Researcher: Which surface of the GRAM domain of human WW domain-binding protein 2 does this 68-residue minibinder cover?

Target: MALNKNHSEGGGVIVNNTESILMSYDHVELTFNDMKNVPEAFKGTKKGTVYLTPYRVIFLSKGKDAMQSFMMPFYLMKDCEIKQ

Starting binder: GPAPPVFEPPPGNYSPEEERHFDRIGRLQRRLLRLAREDPEEFVRRVTALMQSPEMLAEMIALYRLAQ

Co-folded model of the target and the binder:
Amino acid sequence: MALNKNHSEGGGVIVNNTESILMSYDHVELTFNDMKNVPEAFKGTKKGTVYLTPYRVIFLSKGKDAMQSFMMPFYLMKDCEIKQ
Amino acid sequence: GPAPPVFEPPPGNYSPEEERHFDRIGRLQRRLLRLAREDPEEFVRRVTALMQSPEMLAEMIALYRLAQ
């Protein structure tokens, strides 16, 4: 399973064979604030790159941290629908 | 071509409420993909805000723990 595993040990992003990288955006900061039940691996500010594929958005950290990657599949993006 | 449909729910019998949710998610995906092409900085701001939302983060942490 590639959940939270979209990173290689060499520091690159990993996606499925049929999944192309449509766009990437460097110099992104991602911070998980106000989260008491967050695993230690997710805490703090991460600096990295956002990758867009047809199926998901993947954040890949450039730093040495226990999270390293975070993916958000489009089919789970319920909050945007609720707000509109 | 295979590029446009980024959201495909699994095959199955869905309630009318579930079908409406899937339709709205599909429309949101298409708007976000268009935004990524036309205004990448705003796209990044929006998706990082979603990743930081308590509900999305809880979903991803639950999946992370199952994969451990």
């Amino acid at each position: 399973m590639a959940l939270n595993k979209n990173h290689s040990e060499g520091g690159g992003v990993i996606v499925n064979n049929t999944e192309s990288i449509l766009m990437s955006y460097d110099h992104v900061e991602l911070t998980f604030n106000d989260m008491k039940n967050v695993p230690e691996a997710f805490k703090g500010t991460k600096k990295g790159t956002v990758y867009l594929t047809p199926y998901r958005v993947i954040f890949l950290s450039k730093g040495k941290d226990a999270m390293q990657s975070f993916m958000m599949p489009f089919y789970l993006m319920k909050d945007c629908e609720i707000k509109q | 071509g295979p590029a446009p449909p980024v959201f495909e729910p699994p095959p199955g019998n869905y309630s009318p409420e579930e079908e409406r949710h899937f339709d709205r998610i599909g429309r949101l995906q298409r708007r976000l993909l268009r935004l990524a092409r036309e205004d990448p900085e705003e796209f990044v701001r929006r998706v990082t805000a979603l990743m930081q939302s308590p509900e999305m983060l809880a979903e991803m942490i639950a999946l992370y723990r199952l994969a451990q």

Modeller: Its three helices cover a largely hydrophobic face, including the target's strand residues Leu30, Val57, Phe70 and Met72, and reach helical patches around Phe42 and Phe74. All structures and binding effects here are computed predictions, not experimental findings. Each variant edits the parent sequence, meaning the best binder so far.

Researcher: Binder Arg31 has no steady target contact. With arginine 31 to glutamate, would binding get stronger?

Modeller: No, predicted binding stays about the same. Glu31 finds no partner either, which may explain why reversing the charge matters little. The parent sequence stays.

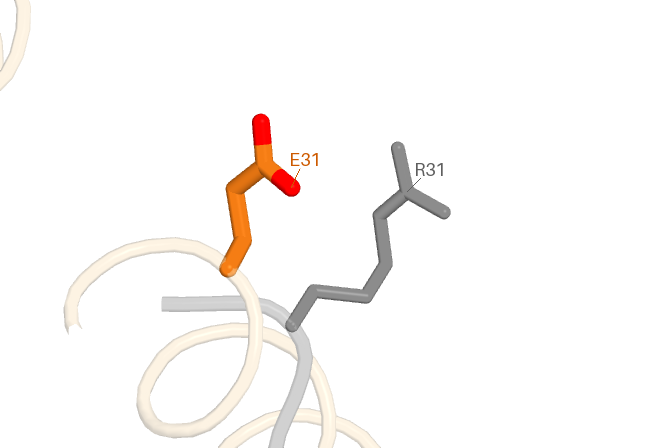
Arginine 31 to glutamate, with the old side chain gray and the new orange; target residues, blue in other close-ups, are too distant to appear. These views use one predicted model apiece and draw its polar contacts as dashes; the text counts only contacts that most of the models share.

Researcher: Binder Arg65 hydrogen-bonds to the backbone of target Asn37. Is arginine 65 to isoleucine an upgrade?

Modeller: No, probably a downgrade in the predictions, so it is dropped. Ile65 only grazes target Pro39, and its side chain cannot hydrogen-bond, a possible cost.

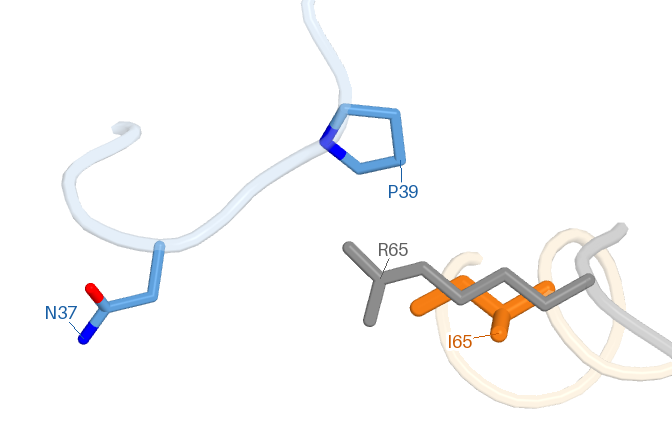
Arginine 65 to isoleucine, with target Asn37 and Pro39.

Researcher: Binder Met60 rests against target Phe70. True or false: the methionine 60 to isoleucine variant binds less tightly than the parent sequence.

Modeller: True, it is predicted to bind less tightly, so methionine stays. Ile60 touches target Leu3, Phe32, Phe42 and Phe70, but the binder shifts and its Met51 leaves target Phe59. A branched side chain may fit poorly where flexible methionine lies, despite having more neighbours.

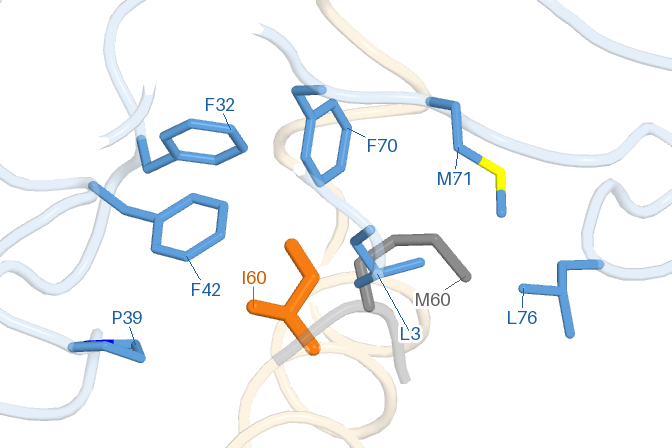
Methionine 60 to isoleucine, with target residues including Leu3, Phe32, Phe42 and Phe70.

Researcher: Binder Val6 has no stable contact, while Tyr64 meets target Asn4 and Phe42. Could valine 6 to threonine plus tyrosine 64 to phenylalanine weaken the interaction?

Modeller: Unlikely; it is expected to stay similar, and neither edit is kept. Thr6 remains free, while Phe64 retains tyrosine's partners and adds target Leu3, Pro39 and Ala41. The hydroxyl seems dispensable.

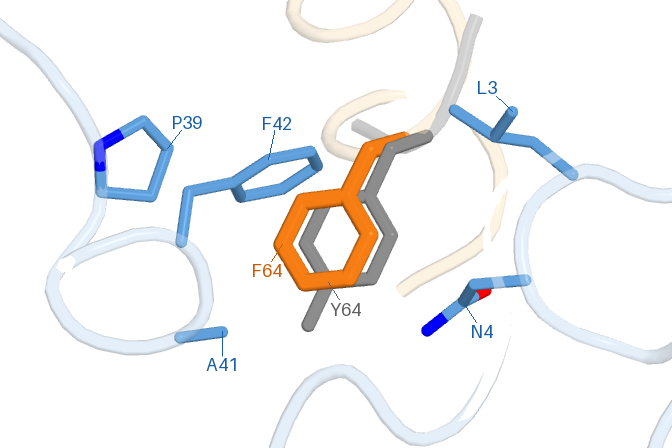
Tyrosine 64 to phenylalanine, with target Leu3, Asn4, Pro39, Ala41 and Phe42.

Researcher: Binder Glu38 lacks a steady partner, and Tyr64 still meets target Asn4 and Phe42. Would glutamate 38 to arginine with tyrosine 64 to tryptophan strengthen binding?

Modeller: Yes, predicted binding gets stronger, and both edits enter the parent sequence. Arg38 makes no lasting contact. Trp64 lies against target Ala41, Phe42 and Met67 and hydrogen-bonds to the Met67 backbone. Its broad ring and NH donor plausibly help, though this variant cannot separate the edits.

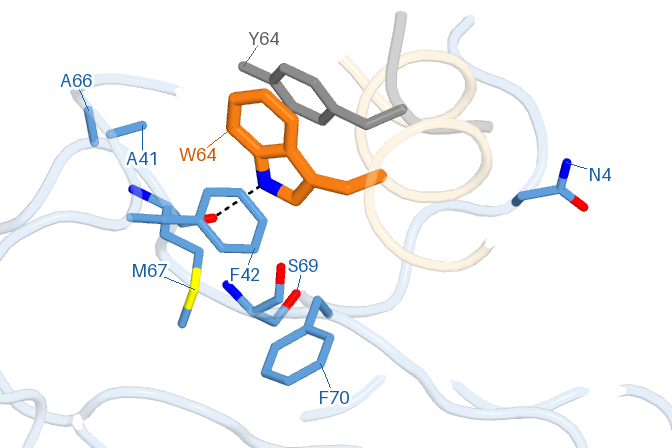
Tyrosine 64 to tryptophan, with target residues including Asn4, Ala41, Phe42 and Met67.

Researcher: Glu8, in the binder's opening loop, has no regular contact. Is glutamate 8 to arginine an upgrade?

Modeller: No, more of a predicted sidegrade, and it is not kept. Arg8 hydrogen-bonds to target Tyr55, but a bond from a flexible loop may gain little in competition with water.

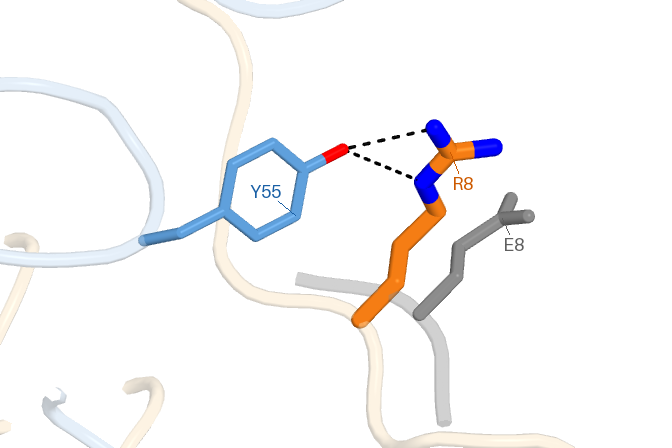
Glutamate 8 to arginine, with target Tyr55.

Researcher: Binder Trp64 contacts target Ala41, Phe42 and Met67. True or false: tryptophan 64 to phenylalanine loosens binding.

Modeller: True, modelled binding is weaker, so tryptophan stays. Phe64 touches target Asn4, Pro39, Ala41 and Phe42 but loses Met67 and its backbone hydrogen bond. This isolates a benefit of tryptophan, perhaps from its size, its donor or both.

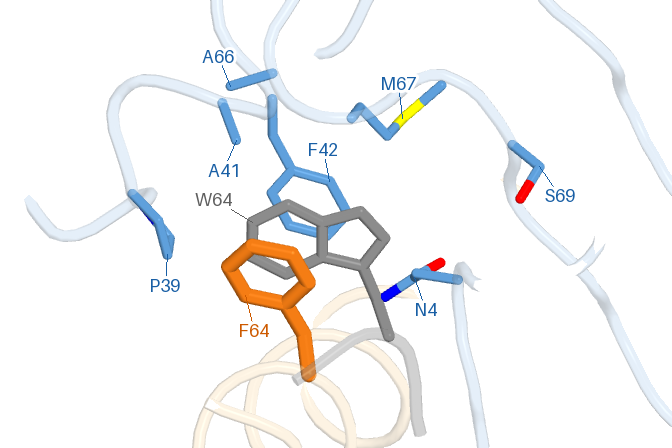
Tryptophan 64 to phenylalanine, with target residues including Pro39, Ala41, Phe42 and Met67.

Researcher: Leu33, in the binder's first helix, sits against target Leu22 and Leu52. Could leucine 33 to isoleucine weaken the interaction?

Modeller: Unlikely; the prediction stays similar, and leucine remains. Ile33 keeps target Leu22 but loses Leu52. New contacts elsewhere, including a salt bridge from binder Arg31 to target Asp79, may compensate.

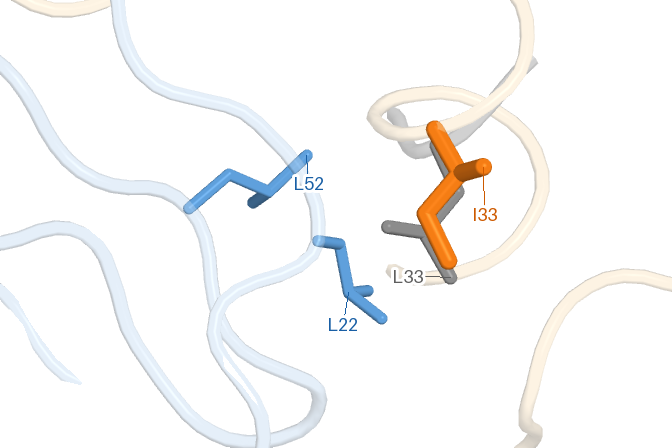
Leucine 33 to isoleucine, with target Leu22 and Leu52.

Researcher: Binder Glu8 has no steady partner, and Arg31 now brushes target Ile82 and Gln84. Would combining glutamate 8 to arginine with arginine 31 to glutamate strengthen binding?

Modeller: No, it is predicted to weaken instead, so the pair is dropped. Arg8 is unengaged and Glu31 brushes the same residues, while binder Met56 loses target Met72. Each edit was neutral alone, though the latter on an earlier parent sequence, and their own contacts don't explain the decline.

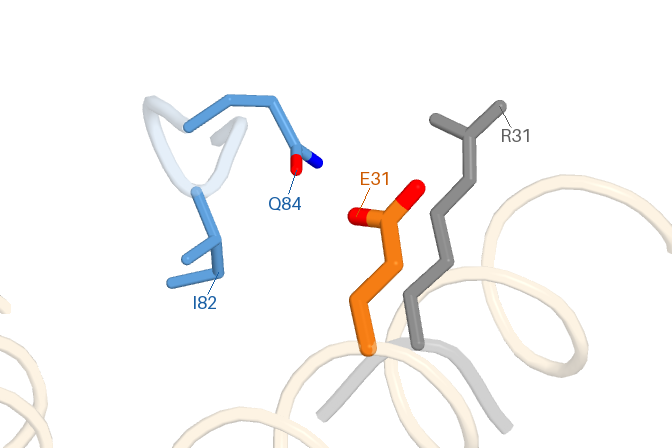
Arginine 31 to glutamate, with target Ile82 and Gln84.

Researcher: Binder Leu50 touches target Met72, and Trp64 meets Ala41, Phe42 and Met67. Is leucine 50 to phenylalanine plus tryptophan 64 to tyrosine an upgrade?

Modeller: No, a computed sidegrade, and neither is kept. The binder shifts, with Phe50 against target Met72, Leu76 and Met77, and Tyr64 against Leu3, Phe42 and Ala66. Wider packing by Phe50 might offset losing tryptophan, but the effects are entangled.

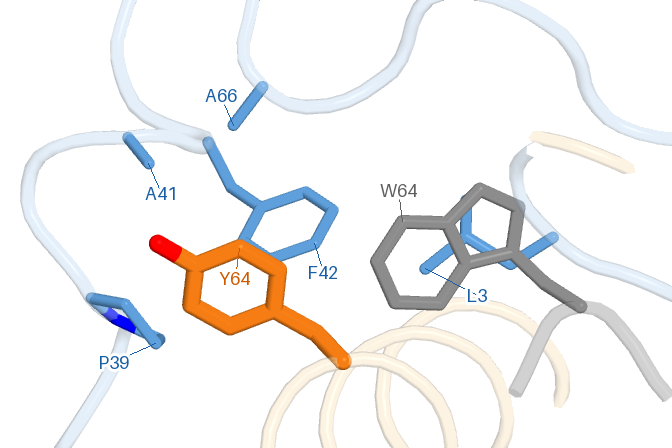
Tryptophan 64 to tyrosine, with the old binder overlaid on the new pose near target Leu3, Phe42 and Ala66.

Researcher: His21, in the binder's first helix, only skims target Tyr75. True or false: the histidine 21 to alanine variant binds less tightly.

Modeller: False; it is predicted to bind slightly more tightly and becomes the parent sequence. Ala21 has no steady contact, so contacts don't explain the gain. Alanine's preference for helices may contribute.

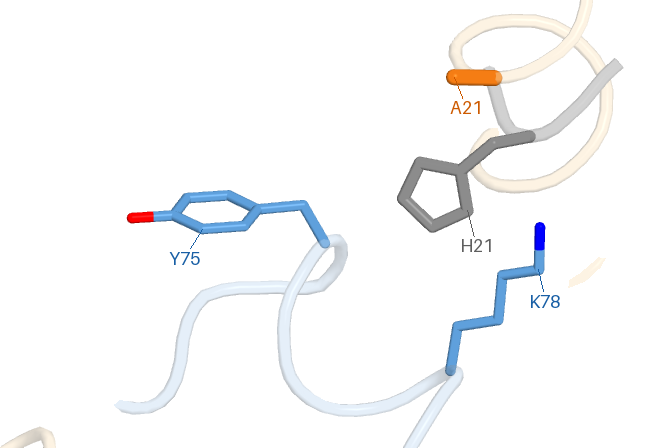
Histidine 21 to alanine, with target Tyr75 and Lys78.

Researcher: Binder Gln29 lies against target Pro54 and Phe74, while binder Glu42 has no stable partner. Could glutamine 29 to asparagine with glutamate 42 to alanine weaken the interaction?

Modeller: Yes, the prediction is slightly weaker, so the pair is set aside. Asn29 keeps target Phe74 and hydrogen-bonds to the Pro54 backbone, while Ala42 stays unengaged. The binder's third helix loses some packing against target Phe70 and Met72, which could reflect either edit.

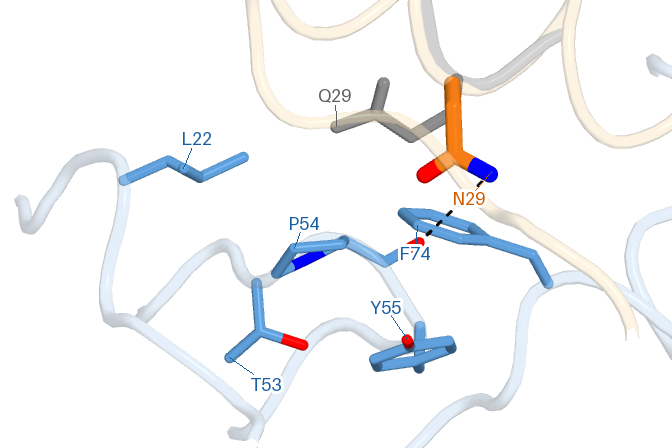
Glutamine 29 to asparagine, with target residues including Thr53, Pro54 and Phe74.

Researcher: Binder Glu8 now grazes target Tyr55. Would glutamate 8 to arginine strengthen binding in this parent sequence?

Modeller: No, computed binding stays about the same, and glutamate remains. Arg8 holds no steady contact, suggesting that its earlier bond to target Tyr55 is incidental.

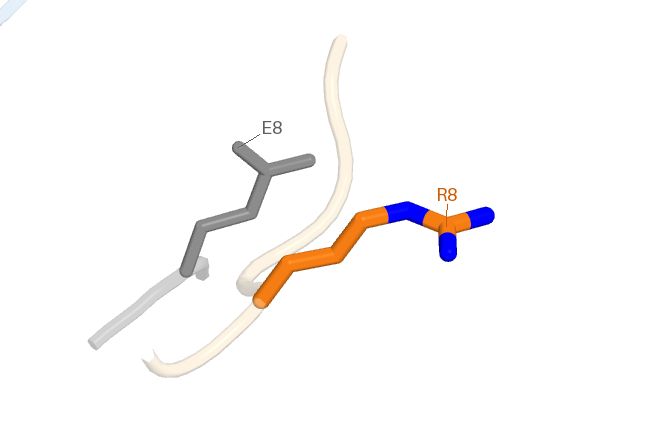
Glutamate 8 to arginine, with no target residue near enough to draw.

Researcher: Met56, in the binder's third helix, nestles against target Met72, Leu76 and Met77. Is methionine 56 to valine an upgrade?

Modeller: No, a predicted downgrade, so methionine stays. Val56 touches target Phe70 and Met72 but seems too short to reach Leu76 and Met77.

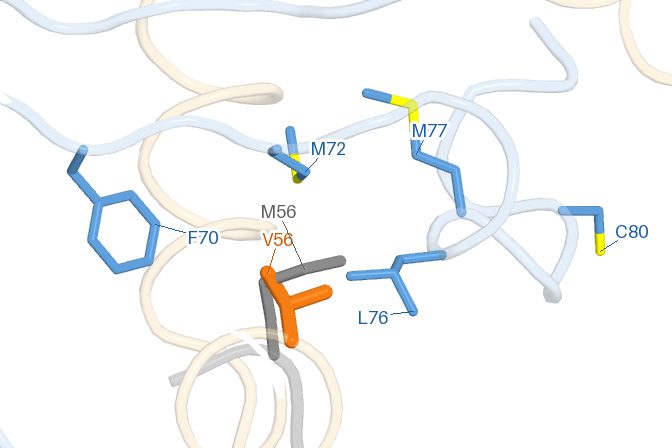
Methionine 56 to valine, with target Phe70, Met72, Leu76, Met77 and Cys80.

Researcher: Met51, in the binder's second helix, spans target Leu30, Val57, Phe59, Phe70 and Met72. True or false: methionine 51 to valine loosens binding.

Modeller: False; predicted binding is roughly equal, and the parent sequence stands. Val51 contacts target Leu30, Phe32 and Phe70, and its backbone hydrogen-bonds to that of target Asn33. These rearranged contacts may make up for the shorter reach.

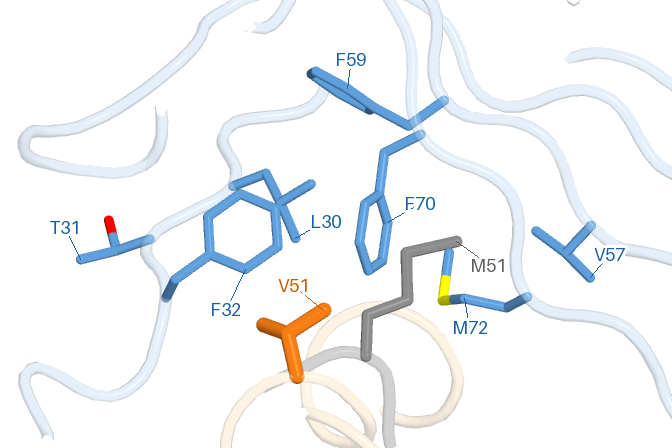
Methionine 51 to valine, with target residues including Leu30, Phe32, Val57 and Phe70.

Researcher: Binder Pro4 has no lasting contact, and Ile25 leans on target Phe74 and Tyr75. Could proline 4 to leucine plus isoleucine 25 to alanine weaken the interaction?

Modeller: Unlikely; it is expected to stay similar, and neither is kept. Leu4 is unengaged, while Ala25 still touches both rings. Binder Phe7 and Phe22 gain contacts with that patch, possibly replacing the lost bulk.

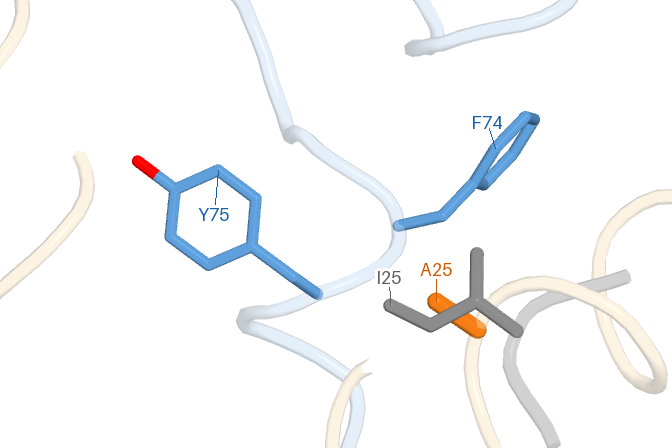
Isoleucine 25 to alanine, with target Phe74 and Tyr75.

Researcher: Binder Gln29 still meets target Pro54 and Phe74. Would glutamine 29 to asparagine alone strengthen binding?

Modeller: Yes, predicted binding gets slightly stronger, and the edit is kept. Asn29 retains both partners and hydrogen-bonds to the backbone of target Thr53. The shorter amide seems well placed for this stretch of backbone. The earlier pair's slight loss therefore points to glutamate 42 to alanine, at least alongside Asn29, though no direct contact explains it.

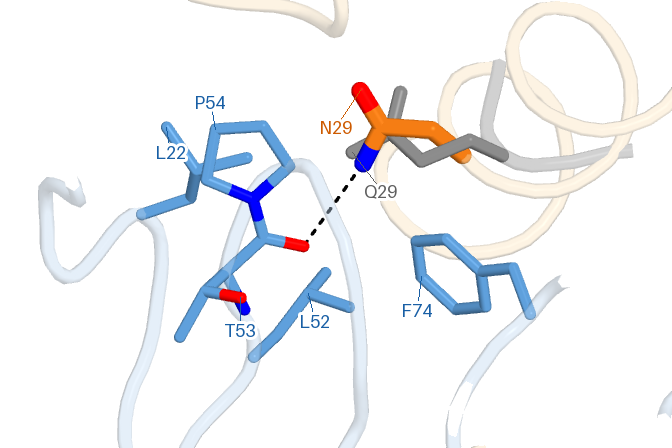
Glutamine 29 to asparagine, with target Leu22, Leu52, Thr53, Pro54 and Phe74.

Researcher: Which design is best overall?

Modeller: The one combining histidine 21 to alanine, glutamine 29 to asparagine, glutamate 38 to arginine and tyrosine 64 to tryptophan. It is predicted to be far better than the start, with moderate confidence in its interface.

Final binder: GPAPPVFEPPPGNYSPEEERAFDRIGRLNRRLLRLARRDPEEFVRRVTALMQSPEMLAEMIALWRLAQ

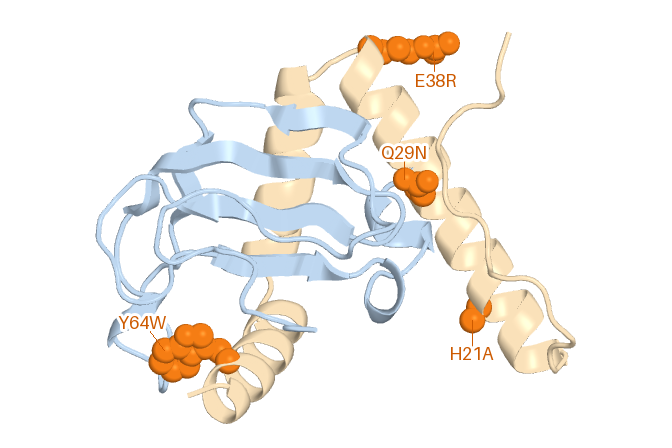
The final complex, with the target pale blue, the binder pale orange and side chains that differ from the start as orange spheres.

Researcher: What does this target want from a binder?

Modeller: The predictions favor broad hydrophobic coverage. Binder Phe43, Val47, Met51 and Leu57 cover the target's strands, while binder Leu28 and Leu32 meet target Phe74 and Ile82. Of these, only position 51 is varied, and it tolerates valine. Long, flexible methionines are favored at binder positions 56 and 60, beside target Met72 and Phe70 respectively.

At binder position 64 they favor tryptophan against target Ala41 and Phe42. Its Met67 bond is absent from the final model, so ring size may matter more. Smaller gains come from alanine at 21 and an asparagine at 29 that bonds to the target backbone.

They disfavor valine at 56, isoleucine at 60 and probably 65, phenylalanine in place of Trp64, and reversing the charges at 8 and 31 together. Binder Glu42 seems worth keeping, and the edits tried in the opening loop offer no predicted gain.